# Designing a minibinder against the G domain of MnmE

The target is the GTP-binding G domain of MnmE, a tRNA modification GTPase from Wolinella succinogenes.

Target sequence: GYKLAIIGRPNVGKSSLLNALLLWERAIVSDIPGTTRDTIEESLHLGNHWVRIVDTAGIREAQDAIEKIGIERTLLALKESDMVLALFDSSQSLSPEDEQIKELLRAHQENRRILVLFNKSDLSRELQDSELESYPHRYISAKEGGVEELLSLLASWLD

Starting 64-residue minibinder: PEGVEIRYDEEKNRFTALFRDDDGRRAVLLYRPKKPSIDSEEDLEEDKAYVRELIESFLEHERQ

Here is the predicted structure of the unmutated complex.
Amino acid sequence: GYKLAIIGRPNVGKSSLLNALLLWERAIVSDIPGTTRDTIEESLHLGNHWVRIVDTAGIREAQDAIEKIGIERTLLALKESDMVLALFDSSQSLSPEDEQIKELLRAHQENRRILVLFNKSDLSRELQDSELESYPHRYISAKEGGVEELLSLLASWLD
Amino acid sequence: PEGVEIRYDEEKNRFTALFRDDDGRRAVLLYRPKKPSIDSEEDLEEDKAYVRELIESFLEHERQ
Repeated sequence: GYKLAIIGRPNVGKSSLLNALLLWERAIVSDIPGTTRDTIEESLHLGNHWVRIVDTAGIREAQDAIEKIGIERTLLALKESDMVLALFDSSQSLSPEDEQIKELLRAHQENRRILVLFNKSDLSRELQDSELESYPHRYISAKEGGVEELLSLLASWLD
Repeated sequence: PEGVEIRYDEEKNRFTALFRDDDGRRAVLLYRPKKPSIDSEEDLEEDKAYVRELIESFLEHERQ
């Protein structure tokens, strides 16, 4: 099956996006909380395909504002995936951590599809970067919803 | 599939279905109808049937 990675520096809204996707689309979460298993797998139903979301535990851990970007963990997720949602905070200028994400995208865009997401677009659009805008991209606000168009786009990539 | 428990939360307009995959792992399917609310038993049963279809689709996918 297909695999989807959600990457970006801490506090760009990865956890919020994950939650919005799981609430809007049909999703499966295995290994119900309270079990002794170490693995939690979350999958989305996109079009007629099931898509597994890579490393959802890492996405949920990264919502802590004091955590630094796990560049090795991000690289592993990126290498494992067929599709990548690369999140950036549109209300702020690029950070050094964002520049690390850009380098990973540049180096590993072969054999996978990358969608750049400028999140928090409801606040402001301070971020401007011609390289990121050269990828397929969308402006979103994951906390306010609006993921339906995103899900439709992803489904079209699988057909 | 056997052993599927389906619940509908009216406040959230969301189905939650508990089931087991082929390896015996517990799993939860979350499904949000496109309608803002479910107003009849017929609509409720239609959506429950669709939830069961989604579970079956997932299990078939996992076998590949």

The site spans target L22 to P33, with neighbours including E41, H45 and W50. The binder's third strand pairs backbone to backbone with this stretch, while its helix lies against target H45 and W50.

All structures and binding effects here are computed, and none is measured. Each trial makes replacements in the binder's parent sequence, the best design so far.

## Trial 1: H61Y

How does H61Y affect the bound state?

Prediction: It is greatly stabilised. Helix residue H61 packs against target W50. Tyrosine keeps that contact, adds target G1 and hydrogen bonds to the backbone of target Y2 and R52. Its longer, hydroxyl-tipped side chain probably reaches partners that histidine cannot. H61Y enters the parent sequence.

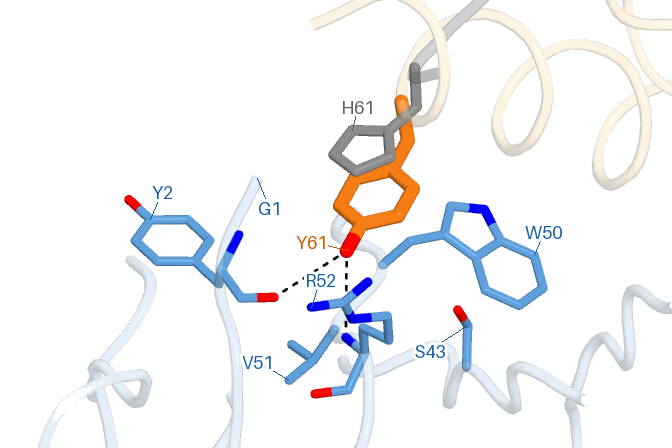
H61Y with target G1, Y2, W50 and R52, showing the old side chain in gray, the new one in orange and target residues in blue. Here and below, any dashes link polar atoms that lie close in one sampled model; a bond that most other predictions lack is treated as absent in the text.

## Trial 2: S57D/F58M

Should S57D/F58M be a priority when choosing binders to make?

Prediction: No, binding falls sharply. In the parent's helix, S57 hydrogen bonds to target W50, and F58 packs against target A27, V29 and W50. The variant has no reliable placement on the target. Adding charge and removing a ring beside this tryptophan could each be costly. The parent stays.

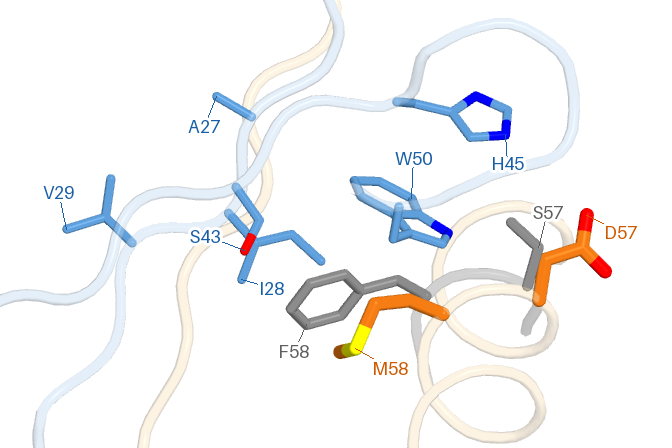
S57D/F58M with target A27, V29 and W50.

## Trial 3: Y50I

Should the Y50I variant bind better or worse than the parent sequence?

Prediction: Worse. Helix residue Y50 only grazes target E25 and H45, and isoleucine finds no lasting partner. The binder shifts, and its R26 loses a backbone hydrogen bond to target S30. Tyrosine may help seat the helix, though its light contacts hardly explain the loss. Y50 stays.

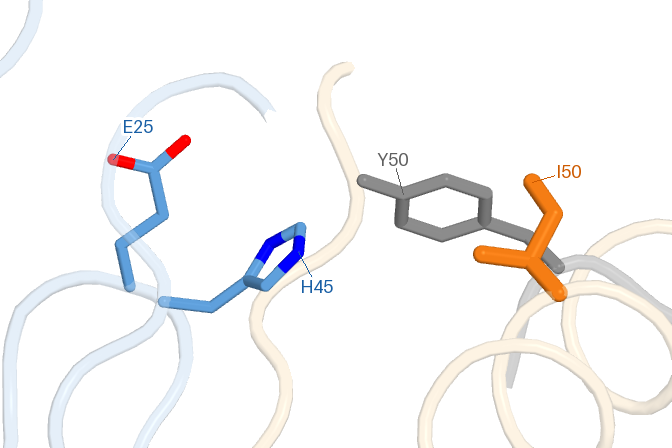
Y50I with target E25 and H45.

## Trial 4: L30A/L54E

Is L30A/L54E a good or bad idea for binding?

Prediction: A bad idea, as binding drops steeply. In the parent, strand residue L30 packs against target R26 and pairs with its backbone, while helix residue L54 rests on target H45 and W50. The variant's docking is uncertain. Lost nonpolar packing is a plausible cause, at either position. Neither replacement is kept.

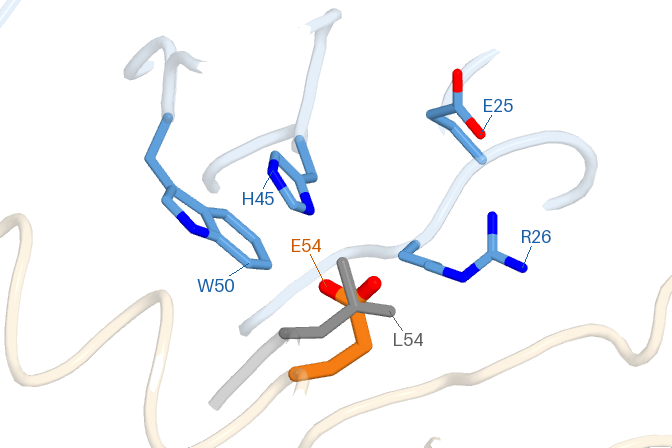
L54E with target E25, R26, H45 and W50.

## Trial 5: L54N

Does L54N do anything to binding?

Prediction: Yes, it weakens it greatly. Leucine covers target H45 and W50, whereas asparagine merely brushes target R26 and W50. Binder Y61 also trades its hydrogen bonds to the target backbone for contact with target H49. This lone replacement suggests that the aromatic patch needs a nonpolar partner at position 54. L54 stays.

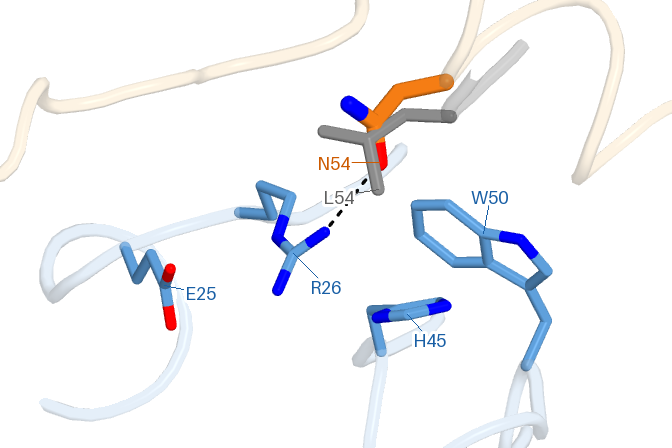
L54N with target R26, H45 and W50.

## Trial 6: L29F/Y31D

Does L29F/Y31D make the association more or less stable?

Prediction: Much less stable. On the parent's third strand, L29 packs against target W50 and Y31 against target E25. No dependable complex emerges for the variant. Phenylalanine may crowd the tryptophan, or aspartate may repel the glutamate. The parent is retained.

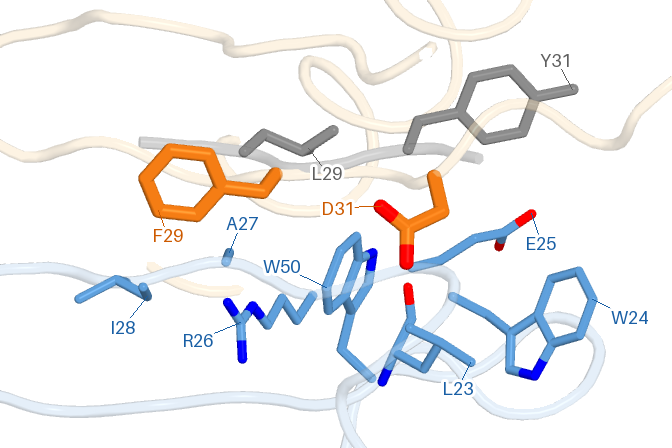
L29F/Y31D laid onto the earlier design's pose, with target E25 and W50.

## Trial 7: D21I/R26L

What is the impact of D21I/R26L on the bound state?

Prediction: It is essentially unaltered. On the second strand, isoleucine grazes target V29 just as D21 does. Leucine at binder position 26 loses arginine's packing against target P33 but keeps the backbone hydrogen bond to target S30. That bond needs no particular side chain, which may explain the tolerance. The parent stays.

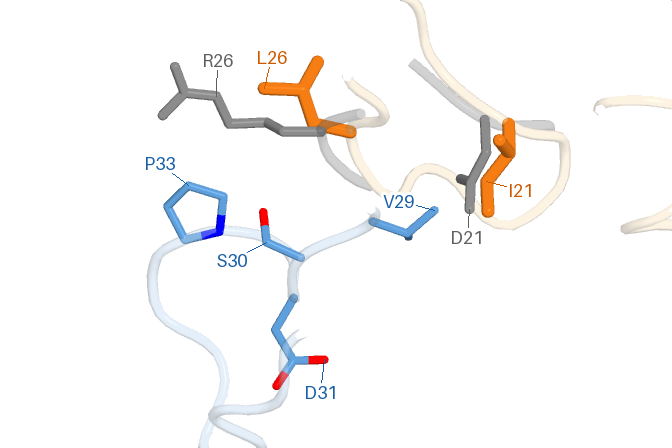
D21I/R26L with target V29, S30 and P33.

## Trial 8: R26V/F58W

Does R26V/F58W deserve priority?

Prediction: Not particularly, since binding is about unchanged. The binder shifts, and the backbone partner of its position 26 changes from target S30 to I32. Tryptophan at 58 keeps target V29 and W50, loses A27 and hydrogen bonds to S43. Binder R25 loses its salt bridge to target E41. A larger ring seems to fit, though gains and losses may cancel. Neither replacement is kept.

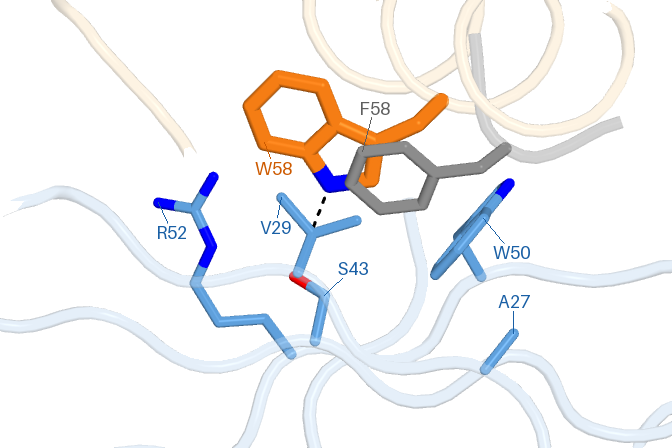
F58W with target A27, V29, S43 and W50.

## Trial 9: L29K/L30I

How should the L29K/L30I variant bind relative to the parent sequence?

Prediction: Far worse. The parent's strand leucines meet target W50 and R26 respectively, but the variant cannot be placed with confidence. Lysine brings charge to a nonpolar contact, a plausible culprit, although branching at position 30 could also disturb the fit. Both leucines stay.

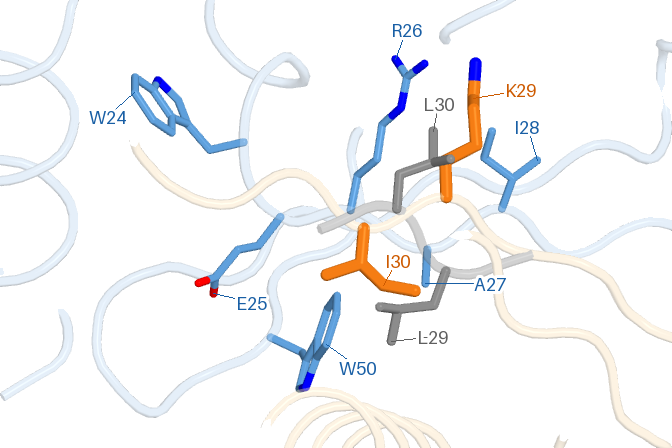
L29K/L30I laid onto the earlier design's pose, with target R26 and W50.

## Trial 10: D21N

Is D21N a good or bad idea for binding?

Prediction: A bad idea, with a large drop. Asparagine loses aspartate's faint contact with target V29. The binder moves, and its R26 no longer pairs with target S30. The contacts do not explain so large an effect, and lost charge alone is unconvincing because D21I is tolerated alongside R26L. D21 stays.

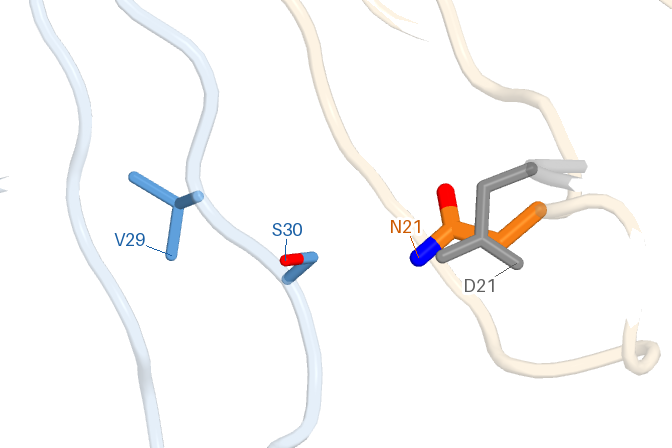
D21N with target V29 and S30.

## Trial 11: A27I/L54K

Does A27I/L54K change binding at all?

Prediction: Yes, it weakens it substantially. Strand residue A27 only skims target I28 and V29, while isoleucine packs against V29. Lysine at 54 gains a salt bridge to target E25 and a hydrogen bond to H45, but gives up W50. As with L54N, polar chemistry seems a poor substitute for leucine, though A27I may contribute. The parent is unchanged.

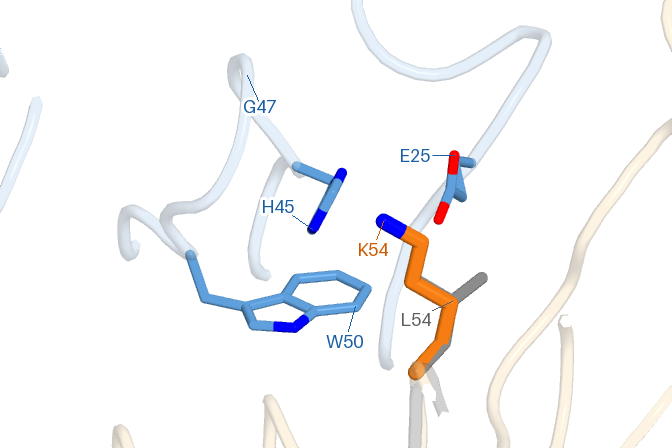
L54K with target E25, H45 and W50.

## Trial 12: A27R/D43E

What does A27R/D43E do to the stability of the association?

Prediction: The association becomes more stable. Where alanine barely reaches the target, arginine packs against target V29 and forms salt bridges with target D31 and E41. Helix position 43 has no lasting target contact before or after. The binder shifts, and its R25 also pairs with target D31. Charge complementarity is the likely benefit, although A27R is not tested alone. Both replacements enter the parent sequence.

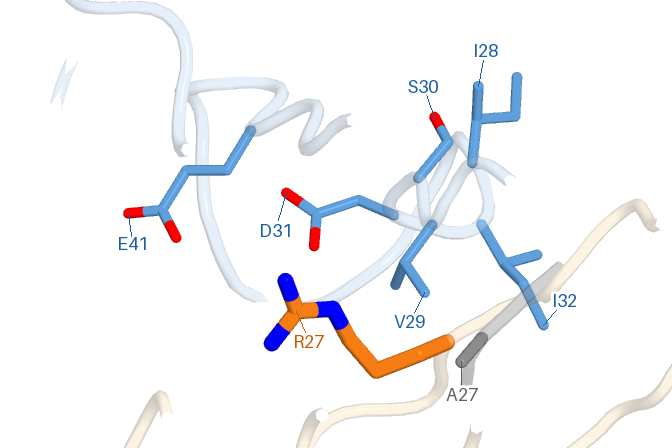
A27R with target V29, D31 and E41.

## Trial 13: L18P/E62R

How does the bound state respond to L18P/E62R?

Prediction: It is stabilised. Helix residue E62 sits near the like-charged target E41, and arginine turns that pairing into a salt bridge. On the second strand, proline gives up the slight contact of L18 with target I32. The charge reversal is the more apparent explanation, but the two effects are not separated. Both replacements are carried forward.

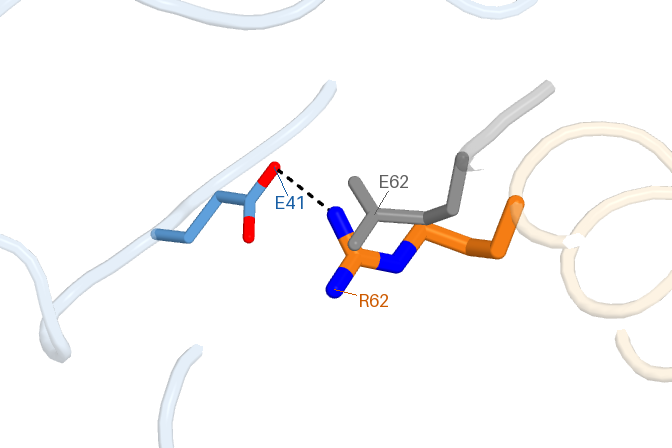
E62R with target E41.

## Trial 14: S57D/F58M

Should S57D/F58M be prioritized in the current parent sequence?

Prediction: No, binding again falls sharply. Aspartate loses serine's hydrogen bond to target W50 and hardly touches it. Methionine keeps W50 but exchanges phenylalanine's contact with target I28 for V29. The lost bond and lost ring may both matter. The parent stays.

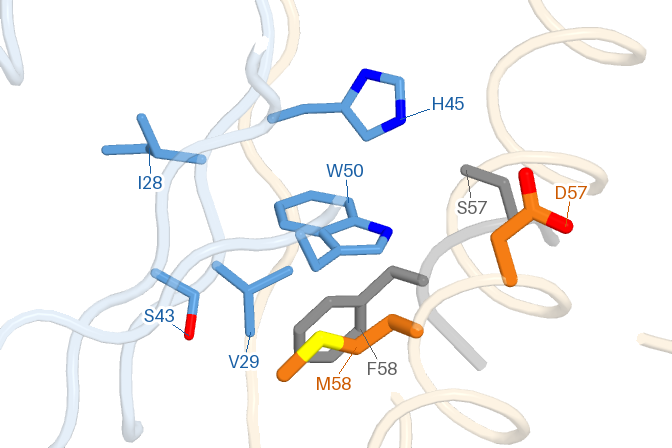
S57D/F58M with target I28, V29 and W50.

## Trial 15: Y31S/F58M

Should the Y31S/F58M variant bind better or worse than the parent sequence?

Prediction: Worse. Y31 packs against target R26, whereas serine meets target A27. M58 again contacts target V29 and W50 but not I28. Binder R32 and D47 gain contacts with target R26, apparently without making up for the lost aromatic rings. The milder drop than in trial 14 hints that S57D adds its own cost there. Neither replacement is kept.

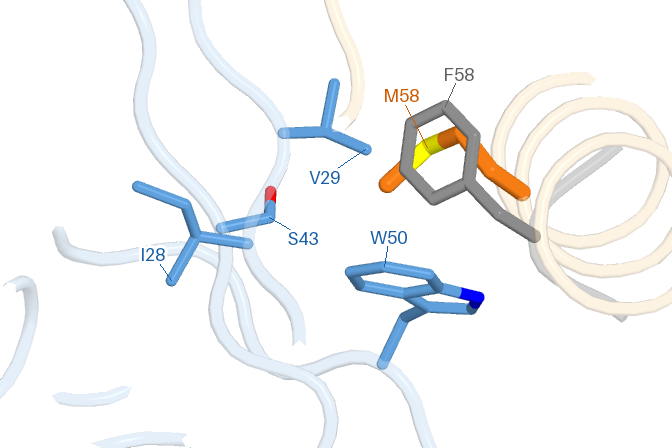
F58M with target I28, V29 and W50.

## Trial 16: L29I/L30N

Is L29I/L30N a good or bad idea for binding?

Prediction: Neither, as binding holds steady. Position 29 moves from packing against target I28 to V29 and W50. Position 30 loses its packing against target V29, and its backbone partner changes from target A27 to I28. An aliphatic residue at 29 and continued strand pairing may be enough here. The parent stays.

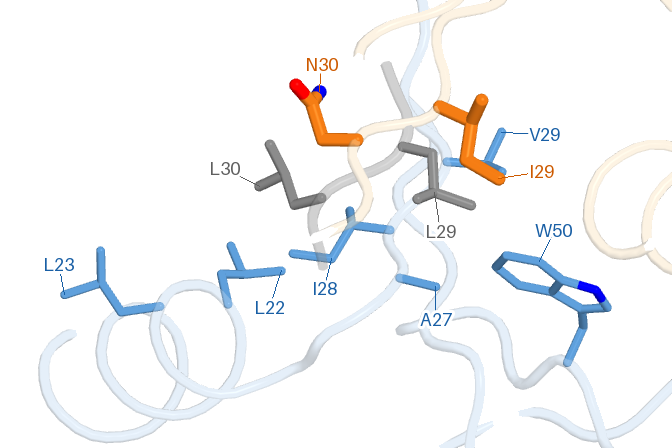
L29I/L30N with target A27, I28, V29 and W50.

## The resulting design

The best design comes from trial 13 and carries L18P/A27R/D43E/H61Y/E62R. It is predicted to bind far better than the starting minibinder, with a confidently modelled interface.

Final sequence: PEGVEIRYDEEKNRFTAPFRDDDGRRRVLLYRPKKPSIDSEEELEEDKAYVRELIESFLEYRRQ

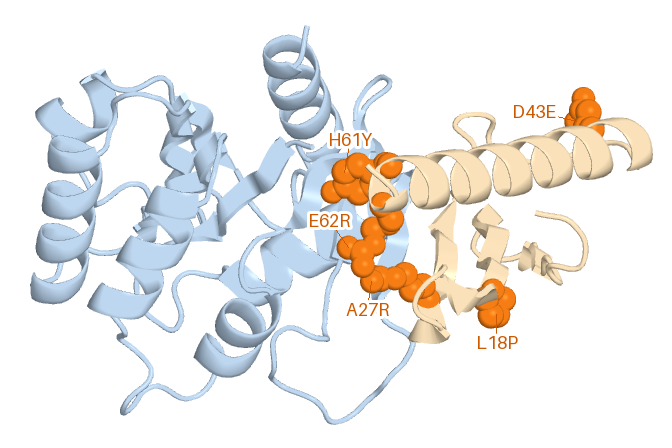
The final complex, with the target in pale blue, the binder in pale orange and side chains that differ from the start as orange spheres.

## What this target wants

The predictions favor a binder strand that pairs through positions 26, 28 and 30 with the backbone of target D31, V29 and A27. Side chains at 26 and 30 can vary in some combinations, while 29 appears to suit leucine or isoleucine.

Around target W50, they favor leucine at binder position 54, a hydrogen-bonding serine at 57, an aromatic ring at 58 and tyrosine at 61, the clearest single gain. Tyrosines at binder positions 31 and 50, both against target R26 in the final model, also look worth keeping. Near the acidic target E41, the models favor arginine at 27 and 62 alongside binder R25, although each of those replacements arrives with another.

The predictions argue against polar or charged residues at 54, and against Y50I and D21N. F58M, S57D, L29F, L29K, L30A, L30I, Y31D, Y31S and A27I also warrant caution, though they appear only in pairs. Above all, the models favor adding complementary charge near target E41 while keeping the packing around target W50 intact.